# Changing a minibinder against an Enterococcus integrase protein

The target is the integrase SAM-like N-terminal domain-containing protein from Enterococcus.

Target sequence, possibly a single domain: MIKKYKKKNGIIAYMFKAHLGIDPVTGKKKYTTKRGFKSPQEAKKTYNRLMVQVEENDAVTNSQRLFSELADEWFEQYKNTVRESTYVAQKLAYKKHIFPLFRNLKISRISIPYCQKQVNHWYSYYKKYSNLIGLTSSVFKYA

Starting binder sequence: MSYKEIQNKSGSLFMELLMQIENPSIEKLKRSIEKTKDLISQIPENHIYYNFLKVILLMLEPILSFAEQ

Predicted starting complex, target first:
Amino acid sequence: MIKKYKKKNGIIAYMFKAHLGIDPVTGKKKYTTKRGFKSPQEAKKTYNRLMVQVEENDAVTNSQRLFSELADEWFEQYKNTVRESTYVAQKLAYKKHIFPLFRNLKISRISIPYCQKQVNHWYSYYKKYSNLIGLTSSVFKYA
Amino acid sequence: MSYKEIQNKSGSLFMELLMQIENPSIEKLKRSIEKTKDLISQIPENHIYYNFLKVILLMLEPILSFAEQ
């Protein structure tokens, strides 16, 4: 990660290459290279400070995302870890039970009082739905 | 814990919630609730995923109560 190199004047110096995240316009990974450090310790200090800033910027960037965009990303990662029938069932459950609660809210705008109200209404529906399913198929409760 | 780790763990718990809504299991529900509480305990209240995780918990706990009847 920290690499030693020789400058044109013959002096030993240090460098690093750091991953900055994803370019929002191109979707490609962004990198930066910093050179000319006099010691590996200086290079490491600068690298560590930079990576803290990258983490903070990632948090700000993701706070502007809609919940639906984040859920789509989670489903794309999930798609390749399960059978297609499981994926389809999970996607349907999301659209039926969760999407109406969050719709197009930004992650940063999720409010407990609002969501508690939505969950209370959903739970009244869920009790009726589960009674119909549970009373006709006790085998599912063992699974 | 980094932002990306919290995001990935939150996604995993979200998928567990979806499974429990349609196919509840008392043991899996208890495990998912404990994992969600544990993650919440490791992040500050002003973290952007804090409220989302609390909503996951608000949905899981009633399902467990209903399943235990």

All structures here are computed, so every effect on binding is a prediction rather than a measurement.

## Trial 1: p.Glu22Leu and p.Ile63Phe

With p.Glu22Leu and p.Ile63Phe, the binder is predicted to fall far short of the starting design, our first running best. Binder Glu22, in helix 1, hydrogen-bonds to target His97 and Tyr129, while binder Ile63, in helix 3, rests against target Trp122 and Tyr126. The variant cannot be placed reliably. Leucine's side chain cannot make those hydrogen bonds and phenylalanine may crowd its neighbours, so either change could be responsible.

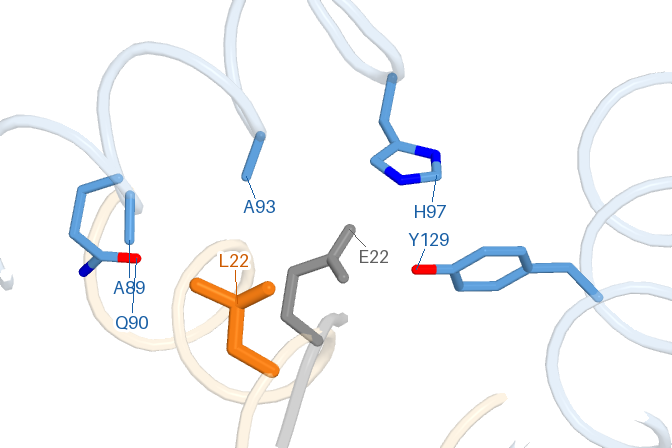
Binder p.Glu22Leu is overlaid on the earlier pose near target His97 and Tyr129, with the old side chain gray, the new one orange and target residues blue. Only one of the repeated predictions is pictured each time, with dashes for its possible hydrogen bonds; some don't hold up in repeat predictions, and the text doesn't count them.

## Trial 2: p.Gln7Leu and p.Ile21Ala

The way I see it, p.Gln7Leu with p.Ile21Ala is a large loss for predicted binding. In binder helix 1, Leu7 gains packing against target Trp74 and Gln77. However, binder Ile21 touches target His97, Trp122 and Tyr126, whereas alanine keeps only Trp122. The binder shifts, and its Glu22 loses the hydrogen bond to target Tyr129. Shrinking position 21 plausibly removes an anchor, though the pairing leaves that uncertain.

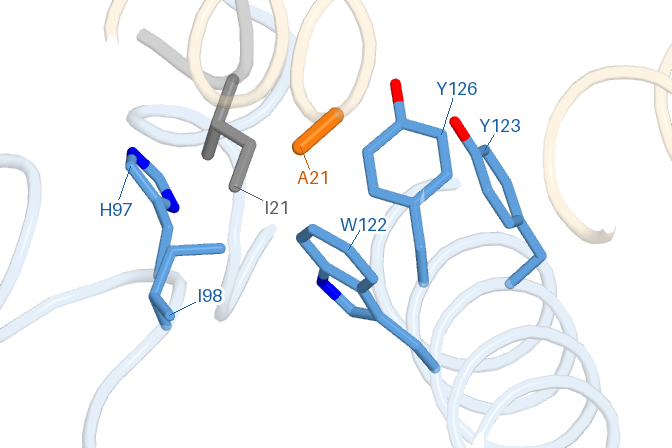
Binder p.Ile21Ala is shown beside target His97, Trp122 and Tyr126.

## Trial 3: p.Gly11Phe and p.Pro62Glu

Here p.Gly11Phe and p.Pro62Glu are examined, and modelled binding is greatly diminished. Binder Gly11, in helix 1, only grazes target Trp74, and binder Pro62, in helix 3, lies against target Tyr123. No trustworthy complex emerges. A ring may not fit where glycine sits, or a negative charge may suit the tyrosine surface poorly.

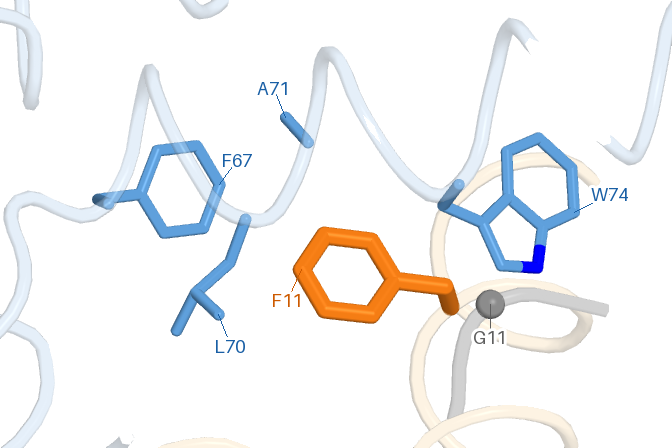
Binder p.Gly11Phe appears with target Phe67, Leu70, Ala71 and Trp74.

## Trial 4: p.Phe14Met and p.Met59Thr

Assessed with p.Phe14Met and p.Met59Thr, the binder is predicted to underperform the running best badly. Binder Phe14, in helix 1, nestles among target Ala71, Phe75, Tyr94 and Ile98. From helix 3, binder Met59 reaches target Ile98, Val119 and Trp122. The variant's placement is uncertain, but giving up a ring and introducing a short, polar threonine probably underfills this hydrophobic surface.

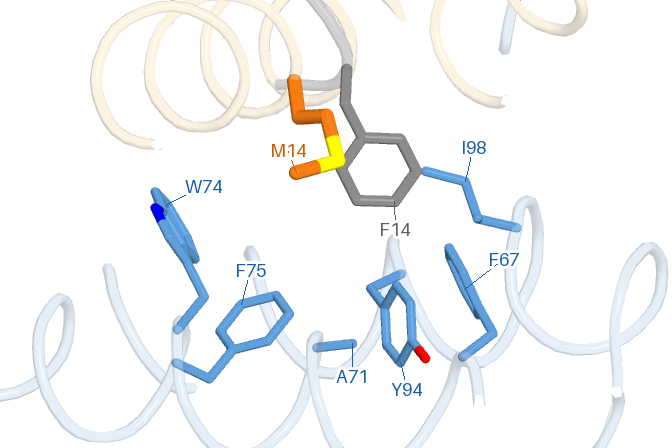
Binder p.Phe14Met is drawn among target Ala71, Phe75, Tyr94 and Ile98.

## Trial 5: p.Tyr3Val and p.Leu18Met

I read p.Tyr3Val with p.Leu18Met as a large predicted loss. Both lie in binder helix 1, where Tyr3 touches target Ala59 and Leu18 fits among target Phe75, Gln90, Ala93, Tyr94 and Ile98. Valine has less reach than tyrosine and methionine is more flexible than leucine, but without a dependable pose the cause stays open.

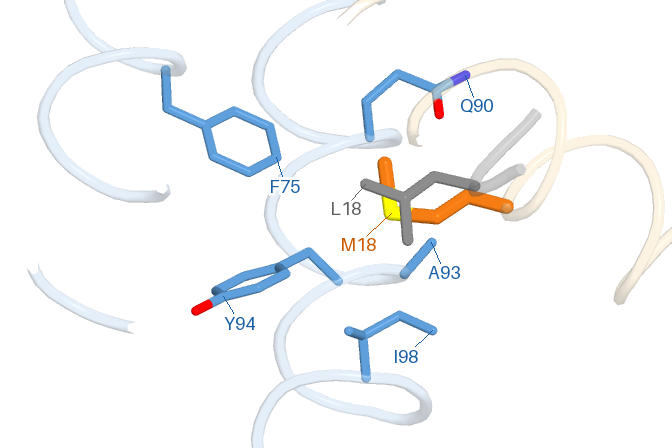
Binder p.Leu18Met is shown with target Phe75, Gln90, Ala93 and Tyr94.

## Trial 6: p.Leu58Ile

Here the change is p.Leu58Ile, and it enhances predicted binding. In binder helix 3, Leu58 contacts target Gln116, while isoleucine also meets Ile112, Cys115 and Val119. The two side chains are isomers, so moving the branch nearer the backbone seems to improve the fit through shape. Elsewhere, binder Val55 gains target Ile110, and binder Ile48 loses target Asn62. The change is carried forward.

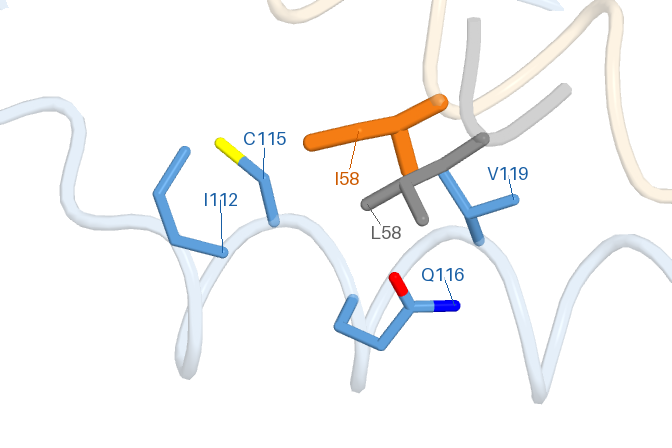
Binder p.Leu58Ile appears with target Ile112, Cys115, Gln116 and Val119.

## Trial 7: p.Leu18Ile and p.Ile21Leu

With p.Leu18Ile and p.Ile21Leu, the binder is expected to underperform the running best. Binder position 18 keeps target Gln90 and Tyr94 but loses Ala93 and Ile98. Binder position 21 trades packing on target Tyr126 for Ile98, retaining its backbone hydrogen bond to Tyr126. Hydrophobicity hardly differs, which suggests that branching matters at one or both sites.

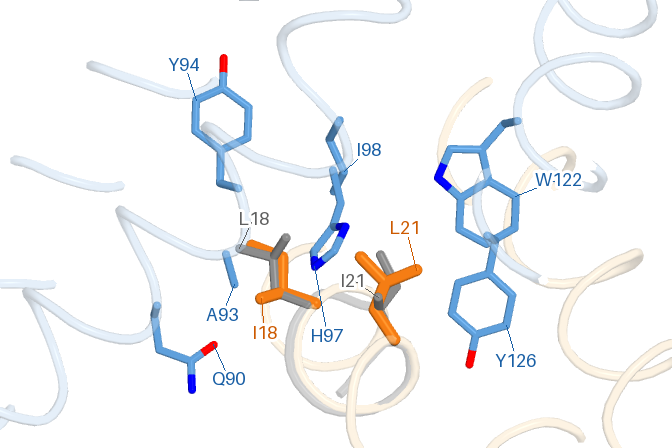
Binder p.Leu18Ile and p.Ile21Leu are drawn with target Ala93, Tyr94, Ile98, Trp122 and Tyr126.

## Trial 8: p.Gln7Trp and p.Phe52Ile

As I see it, p.Gln7Trp with p.Phe52Ile is a gain for computed binding. Binder Gln7 hydrogen-bonds to target Glu73. Tryptophan instead spreads across target Glu73, Trp74 and Gln77, with a backbone hydrogen bond to Trp74, and binder Asn8 gains a hydrogen bond to target Gln77.

In helix 3, binder position 52 keeps target Phe67 and exchanges Leu70 and Ala71 for Ile107 and Ile110. The broad indole ring may cover more surface, and isoleucine may fit more comfortably, but neither can be credited separately. Both join the running best.

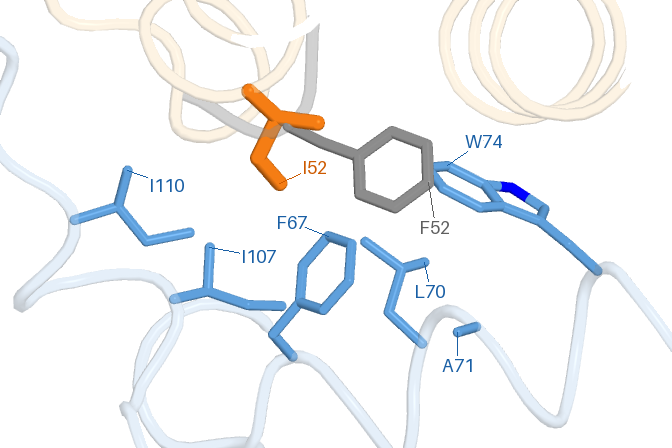
Binder p.Phe52Ile is shown among target Phe67, Leu70, Ile107 and Ile110.

## Trial 9: p.Met19Leu

Here p.Met19Leu is examined, and predicted binding is essentially unaffected. This helix 1 position swaps a backbone hydrogen bond to target Gln90 for packing against it. Binder Glu22 gains a salt bridge to target Lys96, while binder Ile21 loses target Trp122. Such gains and losses may cancel, and Met19 stays.

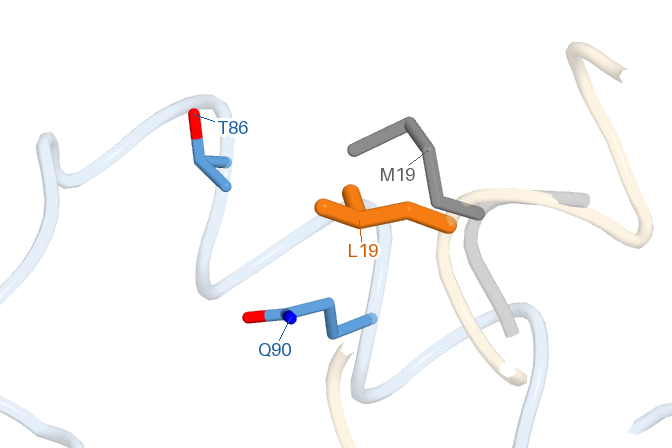
Binder p.Met19Leu appears beside target Thr86 and Gln90.

## Trial 10: p.Pro24Phe and p.Val55Trp

Assessed with p.Pro24Phe and p.Val55Trp, the binder is predicted to trail the running best by far. Binder Pro24, in a loop, touches target Leu135 and Phe140, and binder Val55, in helix 3, meets target Phe102 and Cys115. No convincing bound arrangement is found. Tryptophan may be too bulky, or losing proline may loosen the loop.

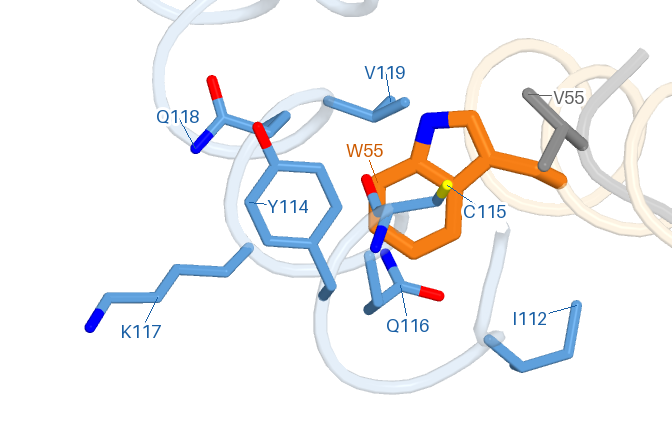
Binder p.Val55Trp is overlaid on the earlier pose near target Ile112, Cys115 and Val119.

## Trial 11: p.Ile63Trp and p.Ala67Trp

To my eye, p.Ile63Trp with p.Ala67Trp is a heavy predicted loss. Binder position 63 keeps target Tyr126 but moves from Trp122 to Tyr123. Further along helix 3, binder Ala67 touches target Phe140, whereas tryptophan finds no lasting partner. Binder Glu22 also loses its hydrogen bond to target Tyr129, so the added bulk may disturb neighbouring contacts.

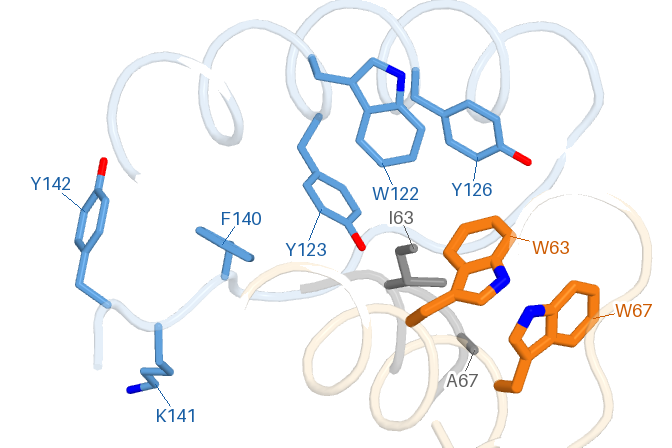
Binder p.Ile63Trp and p.Ala67Trp are shown with target Trp122, Tyr123, Tyr126 and Phe140.

## Trial 12: p.Ile26Met and p.Ile52Thr

Here we examine p.Ile26Met and p.Ile52Thr, which sharply diminish modelled binding. Binder Ile26, in helix 2, only brushes target Phe140, while binder Ile52 sits among target Phe67, Ile107 and Ile110. The variant has no reliable placement. A hydroxyl in that oily patch could be costly, although p.Ile26Met may contribute too.

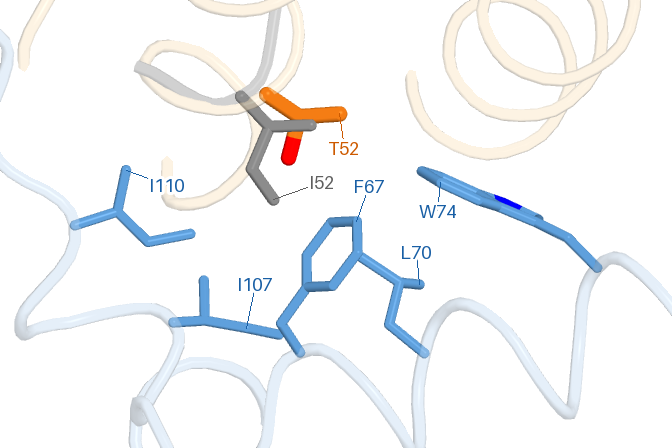
Binder p.Ile52Thr is overlaid on the earlier pose near target Phe67, Ile107 and Ile110.

## Trial 13: p.Val55Met and p.Pro62Met

With p.Val55Met and p.Pro62Met, the binder is predicted to outperform the running best. Binder Met55 keeps valine's partners, target Phe102 and Cys115. Binder Met62 still lies against target Tyr123, loses the backbone hydrogen bond to it, and now reaches Val119. Binder Phe14 and Leu18 each give up a little packing. Flexible methionines may mould to this surface, and removing proline may steady helix 3, though the two changes cannot be disentangled. Both are carried forward.

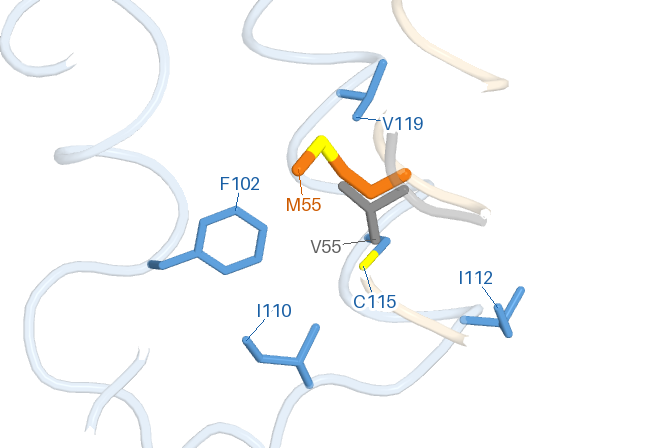
Binder p.Val55Met is drawn with target Phe102, Ile110 and Cys115.

## Trial 14: p.Ile48Arg

The way I see it, p.Ile48Arg is a non-event for predicted binding. Binder loop residue Ile48 leans on target Ala59 and Asn62, whereas arginine hydrogen-bonds to Asn62. A polar contact apparently substitutes for packing here, and the running best keeps Ile48.

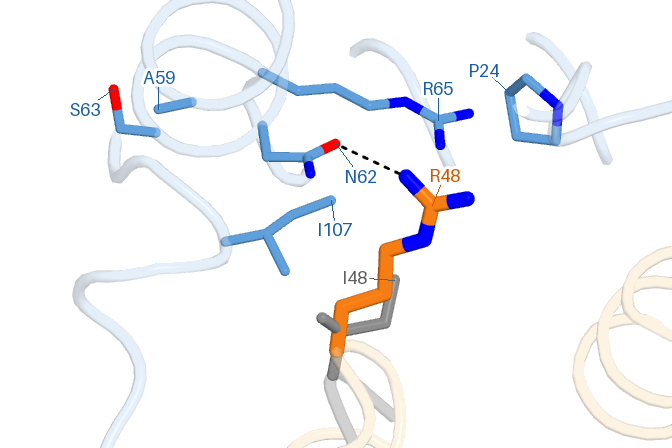
Binder p.Ile48Arg appears near target Ala59, Asn62 and Ser63.

## Trial 15: p.Met59Leu

Here p.Met59Leu is examined, and computed binding is greatly diminished. Binder Met59 spans target Ile98, Leu101, Val119 and Trp122, but leucine retains only Trp122. Binder Leu18 and Glu22 also lose target Ala93. Methionine's long, unbranched chain probably reaches where leucine cannot, a reading that also fits the threonine in trial 4.

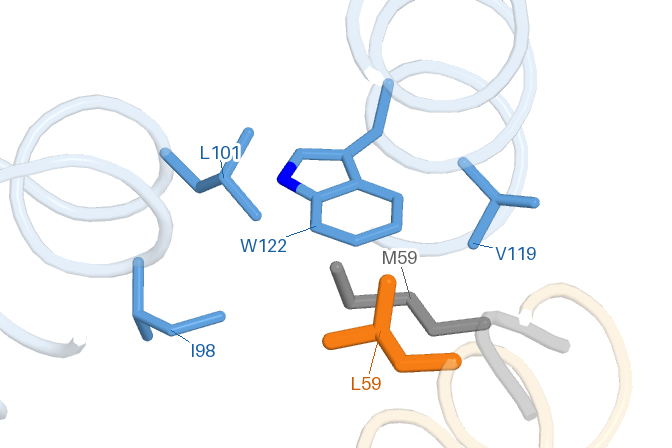
Binder p.Met59Leu is shown among target Ile98, Leu101, Val119 and Trp122.

## Trial 16: p.Gly11Phe and p.Met15Phe

Assessed with p.Gly11Phe and p.Met15Phe, the binder is expected to fall far below the running best. Where glycine makes little contact, binder Phe11 meets target Phe67, Leu70, Ala71 and Trp74. A helical turn away, binder position 15 trades target Tyr78 for Tyr94 and loses its backbone hydrogen bond to Gln90. The binder moves, and its Ser10 and Phe14 leave target Trp74. The rings may wedge helix 1 out of place, so new contacts need not mean a better fit.

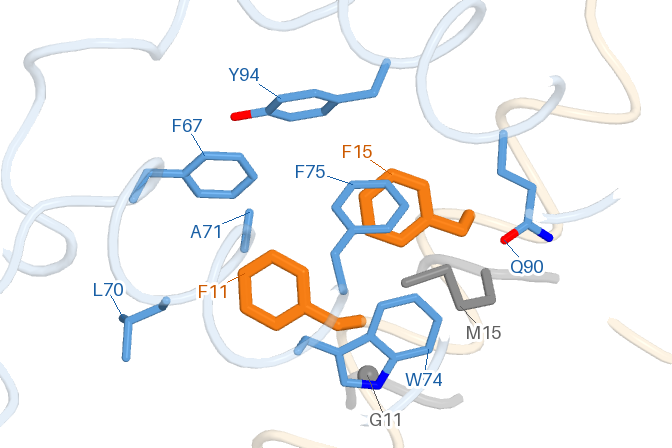
Binder p.Gly11Phe and p.Met15Phe are drawn with target Phe67, Trp74, Phe75 and Tyr94.

## Trial 17: p.Pro24Met and p.Phe66Leu

I take p.Pro24Met with p.Phe66Leu to be a large predicted loss. In the running best, binder Pro24 only skims target Tyr126, while binder Phe66, late in helix 3, covers target Tyr123, Lys127 and Ser130. The variant cannot be positioned with confidence. Either a looser loop or the missing ring could explain this.

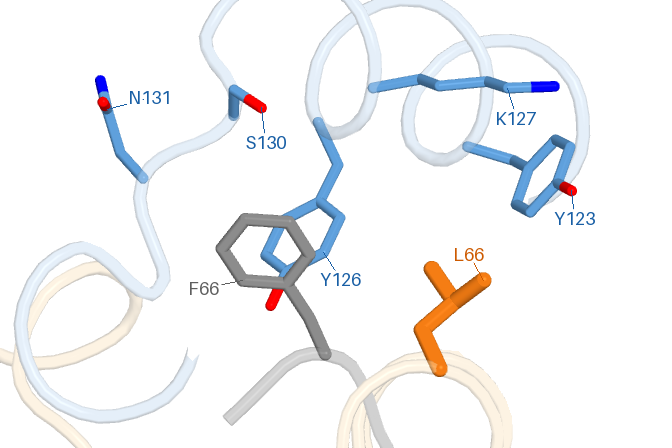
Binder p.Phe66Leu appears beside target Tyr123, Lys127 and Ser130.

## Trial 18: p.Ile48Leu and p.Met62Arg

Here p.Ile48Leu and p.Met62Arg leave modelled binding about the same. Binder Leu48 keeps target Asn62 and exchanges Ala59 for Ser63 and Ile107. Binder Arg62 loses target Val119 but hydrogen-bonds to Asn120 and still touches Tyr123, perhaps because its long stem mimics methionine. Neither change is kept.

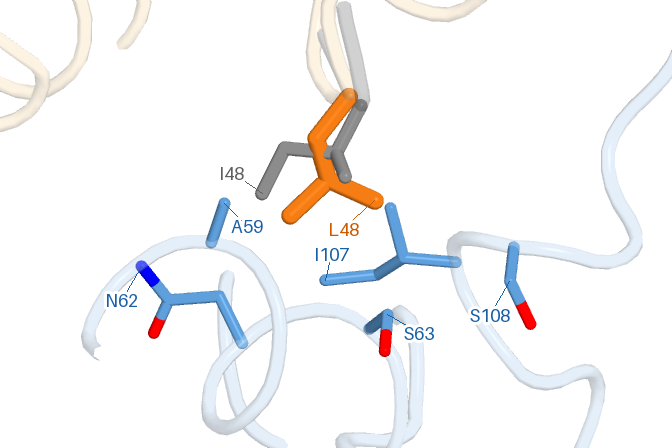
Binder p.Ile48Leu is shown with target Ala59, Asn62, Ser63 and Ile107.

## Trial 19: p.Phe66Leu

With p.Phe66Leu alone, the binder is predicted to perform like the running best. Leucine keeps target Tyr123 and Lys127 and trades Ser130 for Tyr126, so the ring seems dispensable. The loss in trial 17 therefore points to p.Pro24Met, alone or in combination, though proline's faint contact does not explain it. Binder Phe66 stays.

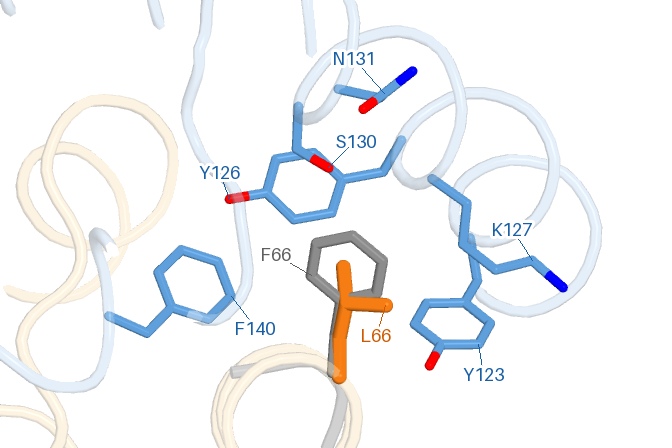
Binder p.Phe66Leu is drawn with target Tyr123, Tyr126, Lys127 and Ser130.

## The final design

The overall best comes from trial 13 and carries p.Gln7Trp, p.Phe52Ile, p.Val55Met, p.Leu58Ile and p.Pro62Met. It is predicted to be far better than the starting design, and its interface is modelled with confidence.

Final binder sequence: MSYKEIWNKSGSLFMELLMQIENPSIEKLKRSIEKTKDLISQIPENHIYYNILKMILIMLEMILSFAEQ

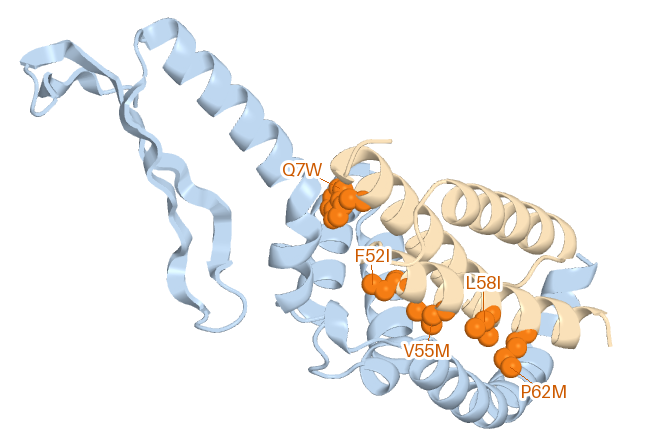
The whole final complex shows the target in pale blue and the binder in pale orange, with side chains that differ from the start as orange spheres.

## What this target wants from a binder

The predictions favor a closely fitted, mostly hydrophobic face built from binder helices 1 and 3. On helix 1, binder Phe14, Met15 and Leu18 cover the aromatic patch around target Trp74, Phe75 and Tyr94. Binder Ile21 supplies a branched side chain against target His97, Trp122 and Tyr126, and binder Glu22 supplies hydrogen bonds to target His97 and Tyr129. Tryptophan at binder position 7 is favored together with isoleucine at 52.

On helix 3, the clearest preferences are isoleucine at 58, near target Gln116 and Val119, and a long, unbranched methionine at 59, reaching target Ile98 and Leu101. Methionines at binder positions 55 and 62 are favored as a pair. There is more latitude at binder positions 19 and 66, which accept leucine, and at 48, which accepts arginine.

The predictions argue against leucine at binder position 59. With less certainty, because the changes come in pairs, they also discourage large rings at 11, 55 and 63, shrinking 21, reshaping 18, removing the polar group at 22, threonine at 52 or 59, and replacing Pro24. On this target, side-chain shape appears to matter more than added bulk.